# Design review of a minibinder against a polymerase nucleotidyl transferase domain-containing protein

Target sequence: MLRVHKEIINEFRRLKDAKIVIFGSVARGNYGLDSDIDIAIISNNDVRERARKIADSIFAKYGKLVSLKFLNEEEFKKGKSPLVKEIRRGIIWKTR

Starting binder, 87 residues: NYSARLLRQQIRVIFMLLEELKAAGKKVKTPAVTEFLELFPPKDAEAFTDMSDEEFKAILKKRAKKYKDDAELVAFFAKIIKELKAN

Predicted complex (target, then binder):
Amino acid sequence: MLRVHKEIINEFRRLKDAKIVIFGSVARGNYGLDSDIDIAIISNNDVRERARKIADSIFAKYGKLVSLKFLNEEEFKKGKSPLVKEIRRGIIWKTR
Amino acid sequence: NYSARLLRQQIRVIFMLLEELKAAGKKVKTPAVTEFLELFPPKDAEAFTDMSDEEFKAILKKRAKKYKDDAELVAFFAKIIKELKAN
């Protein structure tokens, strides 16, 4: 995972009522210059517009498109779709 | 899909940058910005985020007829973003 990936993902730590999970090619270490950054936002709150504004700032600053997926806690824990299973295998980005 | 996601992201960023410049007391009134605001008035900004890709593409076809494909629009929006960031 590149330093710039970590910088971008850290912008989402402002969502204090959400768990941030990195998945897809960045989480697997299989990324190119034009790869989206796949981020799942896990929250029981309505965080969509706050998360989208963060993605706007990231695009303005880094020129990187972030792909956001929104799940509640139950969907994250119990969901059975291939996408949710991939997200559960992702990197949980905790506030520290 | 990808081009719709990119175009919507660019539109959101243009509005964000315009608001930041206005808050800083700056005016940017290039021909490109003027054309952008005629095609995409600020009152429509939230709707563009929430509408389907199909609806969004239909609006592009109606409003941005002079642009032959998504690549031309991407380039136009990128030019505006570059201009706004330079101020």

The site on this nucleotidyl transferase domain protein comprised a helical stretch from Glu49 to Ala60, Leu65 with the strand residues Val66 and Ser67, and the Asp34–Asp36 loop. It mixed acidic side chains with a hydrophobic patch at Phe59 and Leu65. The binder lay against it mainly through helix 1, with further contacts from helices 3 and 5. All structures and binding effects described here were predicted by computation, and none was measured.

Each round applied swaps to the binder that ranked best at the time, called the incumbent.

Round 1. Tyr2Lys and Thr30Ser gave a predicted gain and were carried forward. In helix 1, Tyr2 had rested against the target's Leu65. Lys2 instead hydrogen-bonded to the backbone of Asp34 and formed a salt bridge with Asp36, a natural pairing for a positive side chain beside an acidic loop. Binder loop position 30 had no lasting target contact before or after, so the lysine was the likelier cause, though it was not tested alone.

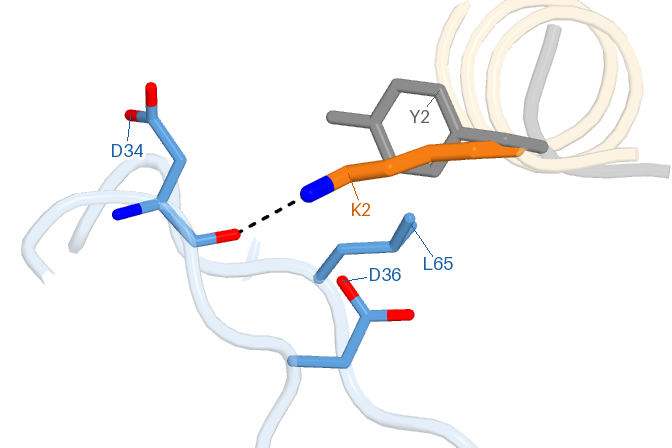
Tyr2Lys near target Asp34, Asp36 and Leu65, with the old side chain gray, the new one orange and target residues blue. Here and below, any dashes link polar atoms that lie close in one sampled model; some don't hold up in repeat predictions, and the text doesn't count them.

Round 2. With Arg5Leu, Thr49Ser, Phe77His and Ala78Glu, the modelled interaction got stronger, and this design became the incumbent. Leu5 gave up the arginine's salt bridge to target Asp36, kept its contact with Leu65 and added Ser67. Ser49, in helix 3, touched target Arg52 as threonine had, while positions 77 and 78 in helix 5 stayed clear of the target. The binder's Arg12 also gained contact with Arg52, and its Val13 lost contact with Ala60. A hydrophobic side chain beside Leu65 may have been worth more than the lost charge pair, but the four swaps shared the credit.

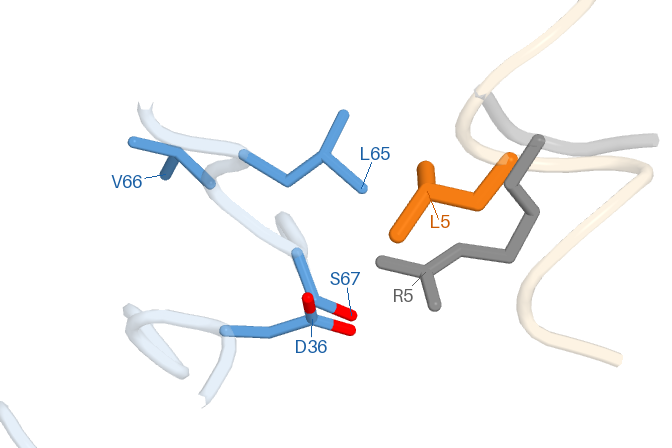
Arg5Leu with target Asp36, Leu65, Val66 and Ser67.

Round 3. Leu5Trp, Leu6Tyr, Met16Phe and Asp50Trp ranked far worse. The variant could not be placed reliably on the target, leaving only the old contacts to reason from. The two leucines had covered the target's Phe59, Leu65 and Ser67, Met16 had touched Asp56, and Asp50 had paired with Arg52. Four aromatic rings may have crowded the interface, and tryptophan could not replace the aspartate's charge.

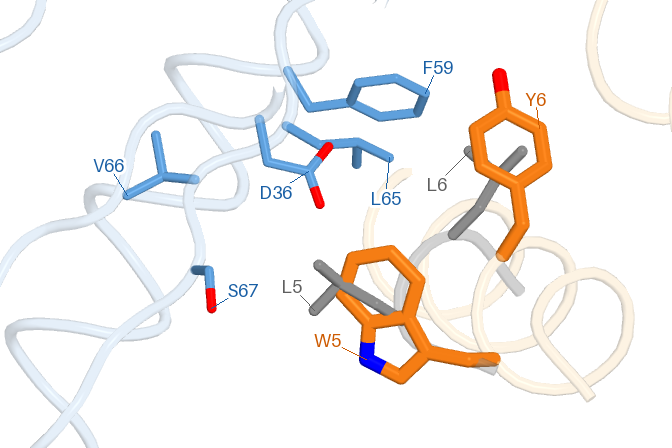
Leu5Trp and Leu6Tyr with target Asp36, Phe59, Leu65, Val66 and Ser67.

Round 4. The variant carrying Lys2Tyr, Leu5Arg, Lys43Glu and Ser49Asp was predicted to bind more weakly. Tyr2 traded the hydrogen bond to target Asp34 for contact with Leu65, and Arg5 regained Asp36 but left Ser67. Asp49 put a negative charge close to the target's Glu49, and the neighbouring binder Asp50 lost its salt bridge to Arg52. Binder Val13 recovered Ala60, and position 43 made no steady contact. Charge repulsion and the two reversions were all plausible causes.

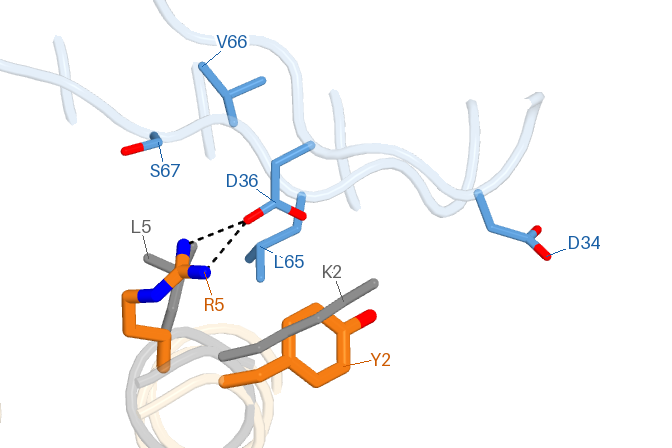
Leu5Arg and Lys2Tyr with target Asp34, Asp36, Leu65, Val66 and Ser67.

Round 5. Leu6Phe with Asp50Gln brought a large predicted loss, and the binding position became uncertain. Leu6 had sat against the target's Phe59 and Leu65, where a rigid ring might fit poorly despite being hydrophobic. Glutamine at 50 remained polar but lacked the charge that had paired with target Arg52. Either swap could have been responsible.

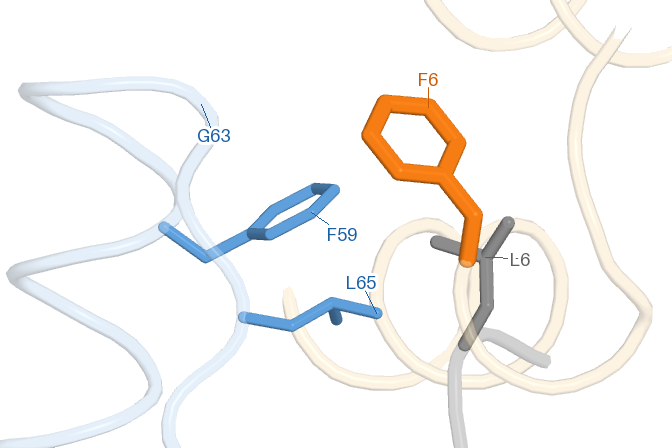
Leu6Phe with target Phe59, Gly63 and Leu65.

Round 6. Lys2Tyr, Leu5Arg, Ser49Asp and Glu78Ala ranked worse. The three swaps shared with round 4 made the same contacts again, including the approach of binder Asp49 to target Glu49, and position 78 remained off the interface. This time the binder's Asp50 kept its salt bridge. The common trio therefore looked sufficient to explain the setback, although its members could not be separated.

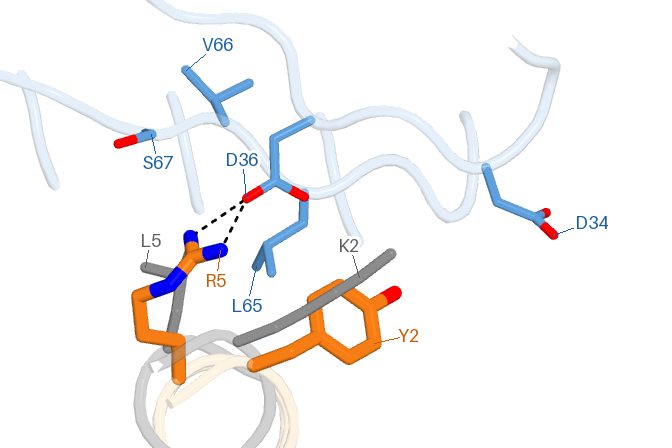
Leu5Arg and Lys2Tyr beside target Asp34, Asp36 and Leu65 through Ser67.

Round 7. After Leu6Ala, Gln9Asn, Arg12Asn and Met16Val, the design was expected to be a much weaker binder. No dependable docking emerged. Gln9 had hydrogen-bonded to target Asp56 while lying against Phe59 and Leu65, and Arg12 had formed salt bridges with both Glu49 and Asp56. All four replacements were shorter, so helix 1 probably lost reach and hydrophobic contact along with the arginine's charge.

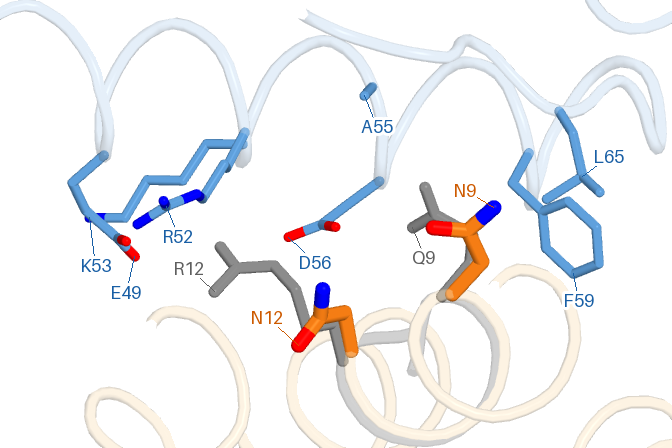
Arg12Asn and Gln9Asn laid onto the earlier design's pose, with target Glu49, Arg52, Asp56, Phe59 and Leu65.

Round 8. Gln10Tyr, Arg12Tyr, Val13His and Asp50Trp made the modelled interaction far weaker. Gln10 and Val13 had both touched the target's Phe59, with Val13 also against Asp56. The variant had no well-defined placement, but it put rings at those positions and removed the charges that had engaged target Glu49, Asp56 and Arg52. Both crowding and lost salt bridges could have contributed.

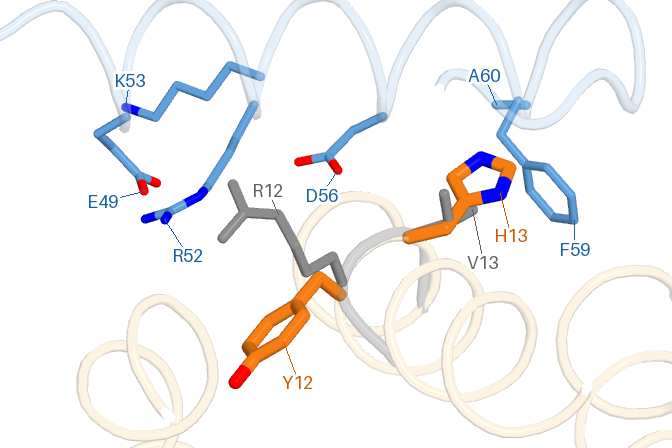
Arg12Tyr and Val13His laid onto the earlier design's pose, with target Glu49, Arg52, Asp56, Phe59 and Ala60.

Round 9. Leu6Met, Arg12His, Ser49Gly and Asp50Glu together ranked far worse, leaving the binder's position unresolved. Methionine kept position 6 hydrophobic and glutamate kept position 50 negative, though both changed shape. Histidine, shorter than arginine and mostly neutral, was unlikely to span target Glu49 and Asp56. Glycine removed the side chain at a position that had touched Arg52 and may have loosened helix 3.

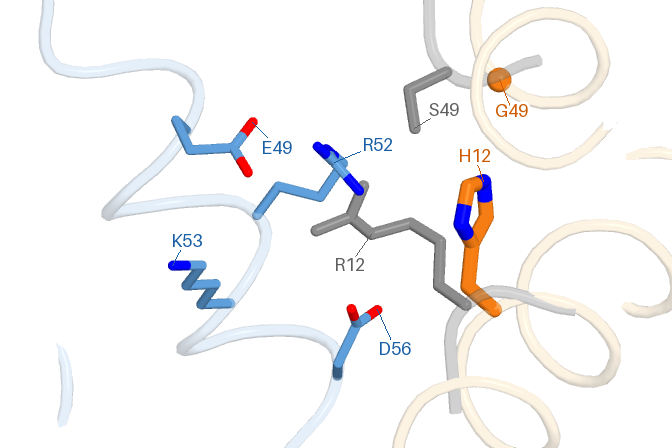
Arg12His and Ser49Gly with target Glu49, Arg52, Lys53 and Asp56.

Round 10. A large predicted loss followed Gln9Glu and Arg12Glu. Both original residues had donated hydrogen bonds or positive charge to the target's Asp56, and Arg12 had also paired with Glu49. Two glutamates facing these acids would be expected to repel them, consistent with the absence of a trustworthy bound arrangement.

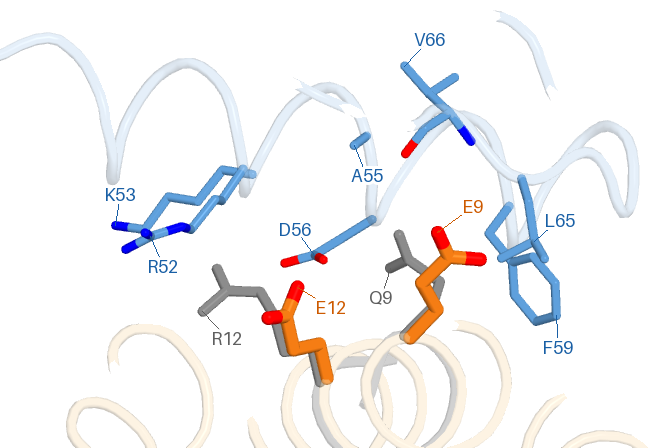
Arg12Glu and Gln9Glu laid onto the earlier design's pose, with target Arg52, Lys53, Asp56, Phe59 and Leu65.

Round 11. With Pro41Ser and Asn87Gln, the design was predicted to bind more tightly and took over as the incumbent. Both positions lay in binder loops and had no persistent contact with the target before or after. The contacts did not explain this gain.

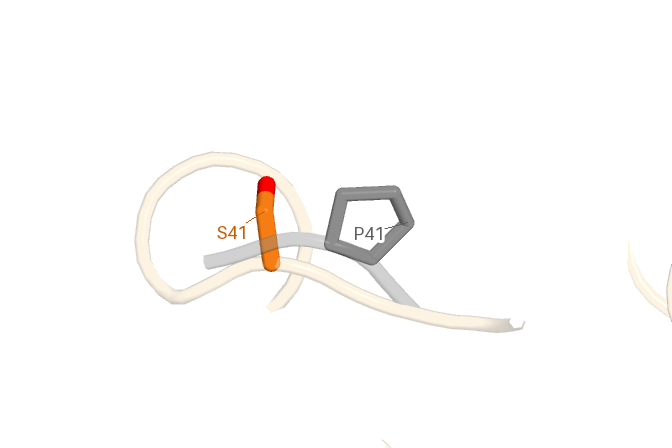
Pro41Ser, with no target residue close enough to be drawn.

Round 12. Lys2Arg and Arg12Tyr ranked far worse, and the complex could not be modelled with confidence. Lys2 had engaged the target's Asp34 backbone and Asp36, and arginine preserved its charge. Tyrosine at 12 could not supply the salt bridges to target Glu49 and Asp56, which made it the stronger suspect.

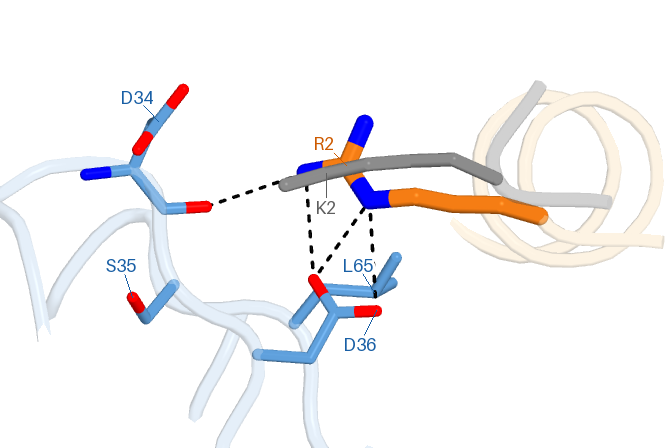
Lys2Arg with target Asp34, Ser35, Asp36 and Leu65.

Round 13. Gln9Met, Met16Gln, Asp50Pro and Lys85Leu were predicted to weaken binding greatly. No reliable placement was found. The new side chains could not reproduce Gln9's hydrogen bond to target Asp56, Asp50's salt bridge to Arg52, or Lys85's hydrogen bond to the Ala60 backbone. Position 16, previously against Asp56 and Ser57, became more polar, and proline may also have disturbed helix 3.

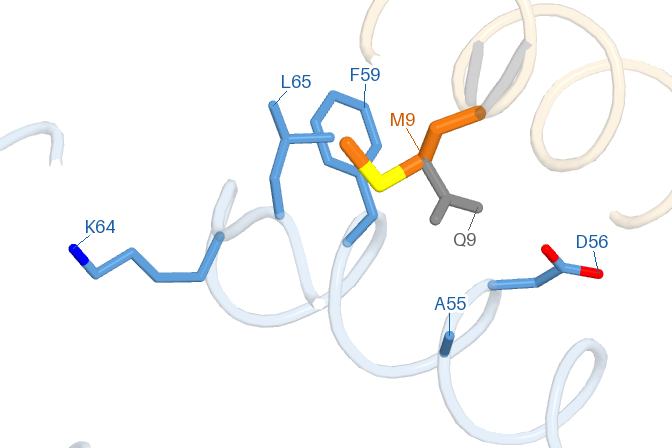
Gln9Met laid onto the earlier design's pose, with target Ala55, Asp56, Phe59, Lys64 and Leu65.

Round 14. The modelled interaction got much weaker with Arg12Phe and Glu46Ser, and the docking was again uncertain. Binder Glu46, in helix 3, had sat near the like-charged target Glu49, so serine might have eased a repulsion. Any such benefit was apparently outweighed by placing an uncharged ring where Arg12 had bridged target Glu49 and Asp56.

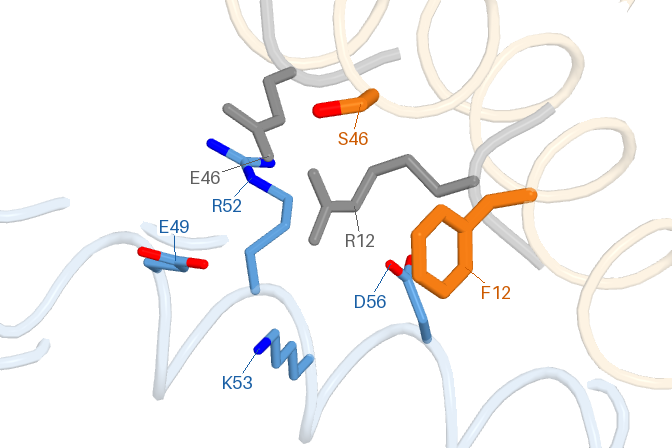
Arg12Phe and Glu46Ser with target Glu49, Arg52, Lys53 and Asp56.

Round 15. Arg12Glu with Ser49Lys produced a design expected to be a far weaker binder, with no settled position on the target. Glutamate reversed the charge facing target Glu49 and Asp56. Lysine added a positive charge where Ser49 had touched the target's positive Arg52, so it may have added repulsion and evidently did not compensate.

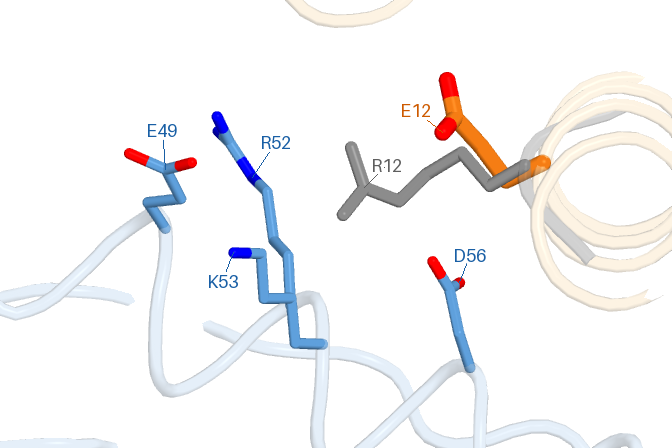
Arg12Glu with target Glu49, Arg52, Lys53 and Asp56.

Round 16. Leu5Trp and Gln9Trp led to a large predicted loss. The original residues, one helical turn apart, had both touched the target's Leu65, and Gln9 had also reached Phe59 and hydrogen-bonded to Asp56. With no credible bound structure to inspect, crowding by the two large rings and loss of that hydrogen bond remained inferences.

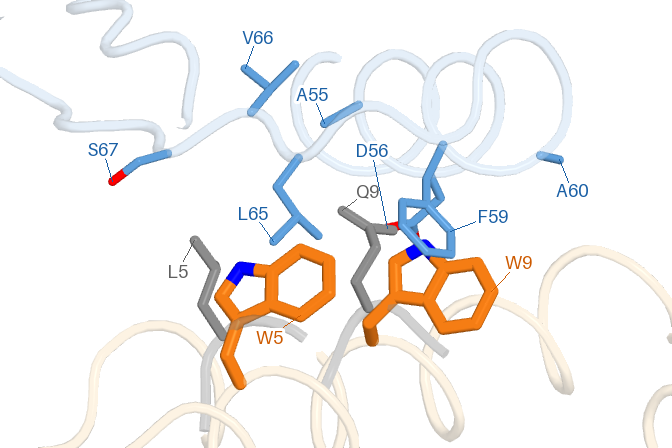
Gln9Trp and Leu5Trp with target Asp56, Phe59, Leu65, Val66 and Ser67.

Round 17. Lys2Arg and Glu46Gln left the ranking essentially unchanged, and the incumbent stayed. Arg2 kept the salt bridge to target Asp36 and lay against Asp36 and Leu65, but lost the hydrogen bond to Asp34. Gln46 touched target Glu49 without the like-charge pairing, and binder Ser49 gained a backbone hydrogen bond to Arg52. The effects may have been small or may have cancelled. That arginine was tolerated here pointed further toward Arg12Tyr as the problem in round 12.

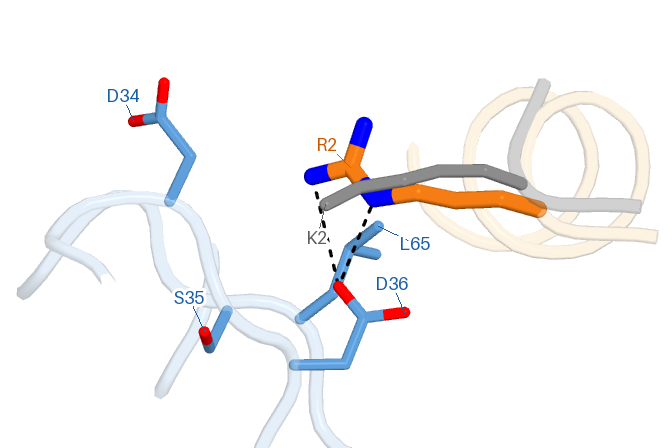
Lys2Arg beside target Asp34, Ser35, Asp36 and Leu65.

The best design overall came from round 11. It ranked far better than the start and had a confidently predicted interface. It carried Tyr2Lys, Arg5Leu, Thr30Ser, Pro41Ser, Thr49Ser, Phe77His, Ala78Glu and Asn87Gln.

Final binder sequence: NKSALLLRQQIRVIFMLLEELKAAGKKVKSPAVTEFLELFSPKDAEAFSDMSDEEFKAILKKRAKKYKDDAELVAFHEKIIKELKAQ

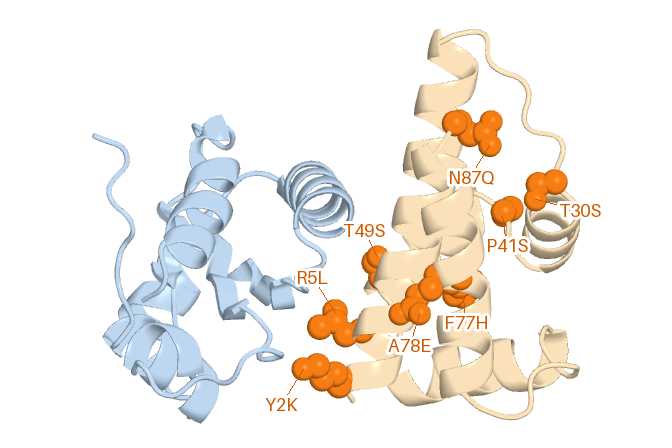
The final complex, with the target pale blue, the binder pale orange and side chains that differ from the start shown as orange spheres.

The predictions favored a helix 1 that matched both the acids and the hydrophobic patch of this target. At its centre were Arg12, bridging target Glu49 and Asp56, and Gln9, hydrogen-bonding to Asp56 while lying against Phe59 and Leu65. Leucines at 5 and 6 covered Leu65 and Phe59, supported by Gln10, Val13 and Met16 along the target helix. At the edges, the predictions favored lysine or arginine at 2 for the Asp34–Asp36 loop, and a small neutral residue at 49 with aspartate at 50 for target Arg52. Lys85 supplied a hydrogen bond to the target's Ala60 backbone.

Every variant that replaced binder Leu6, Gln9, Arg12 or Asp50 ranked far worse, although none of those swaps was tested alone. The predictions also argued against bulky aromatics at positions 5, 6, 9 and 12, against shortening the central side chains together, and against new acids at 9, 12 or 49 facing the target's Glu49 and Asp56.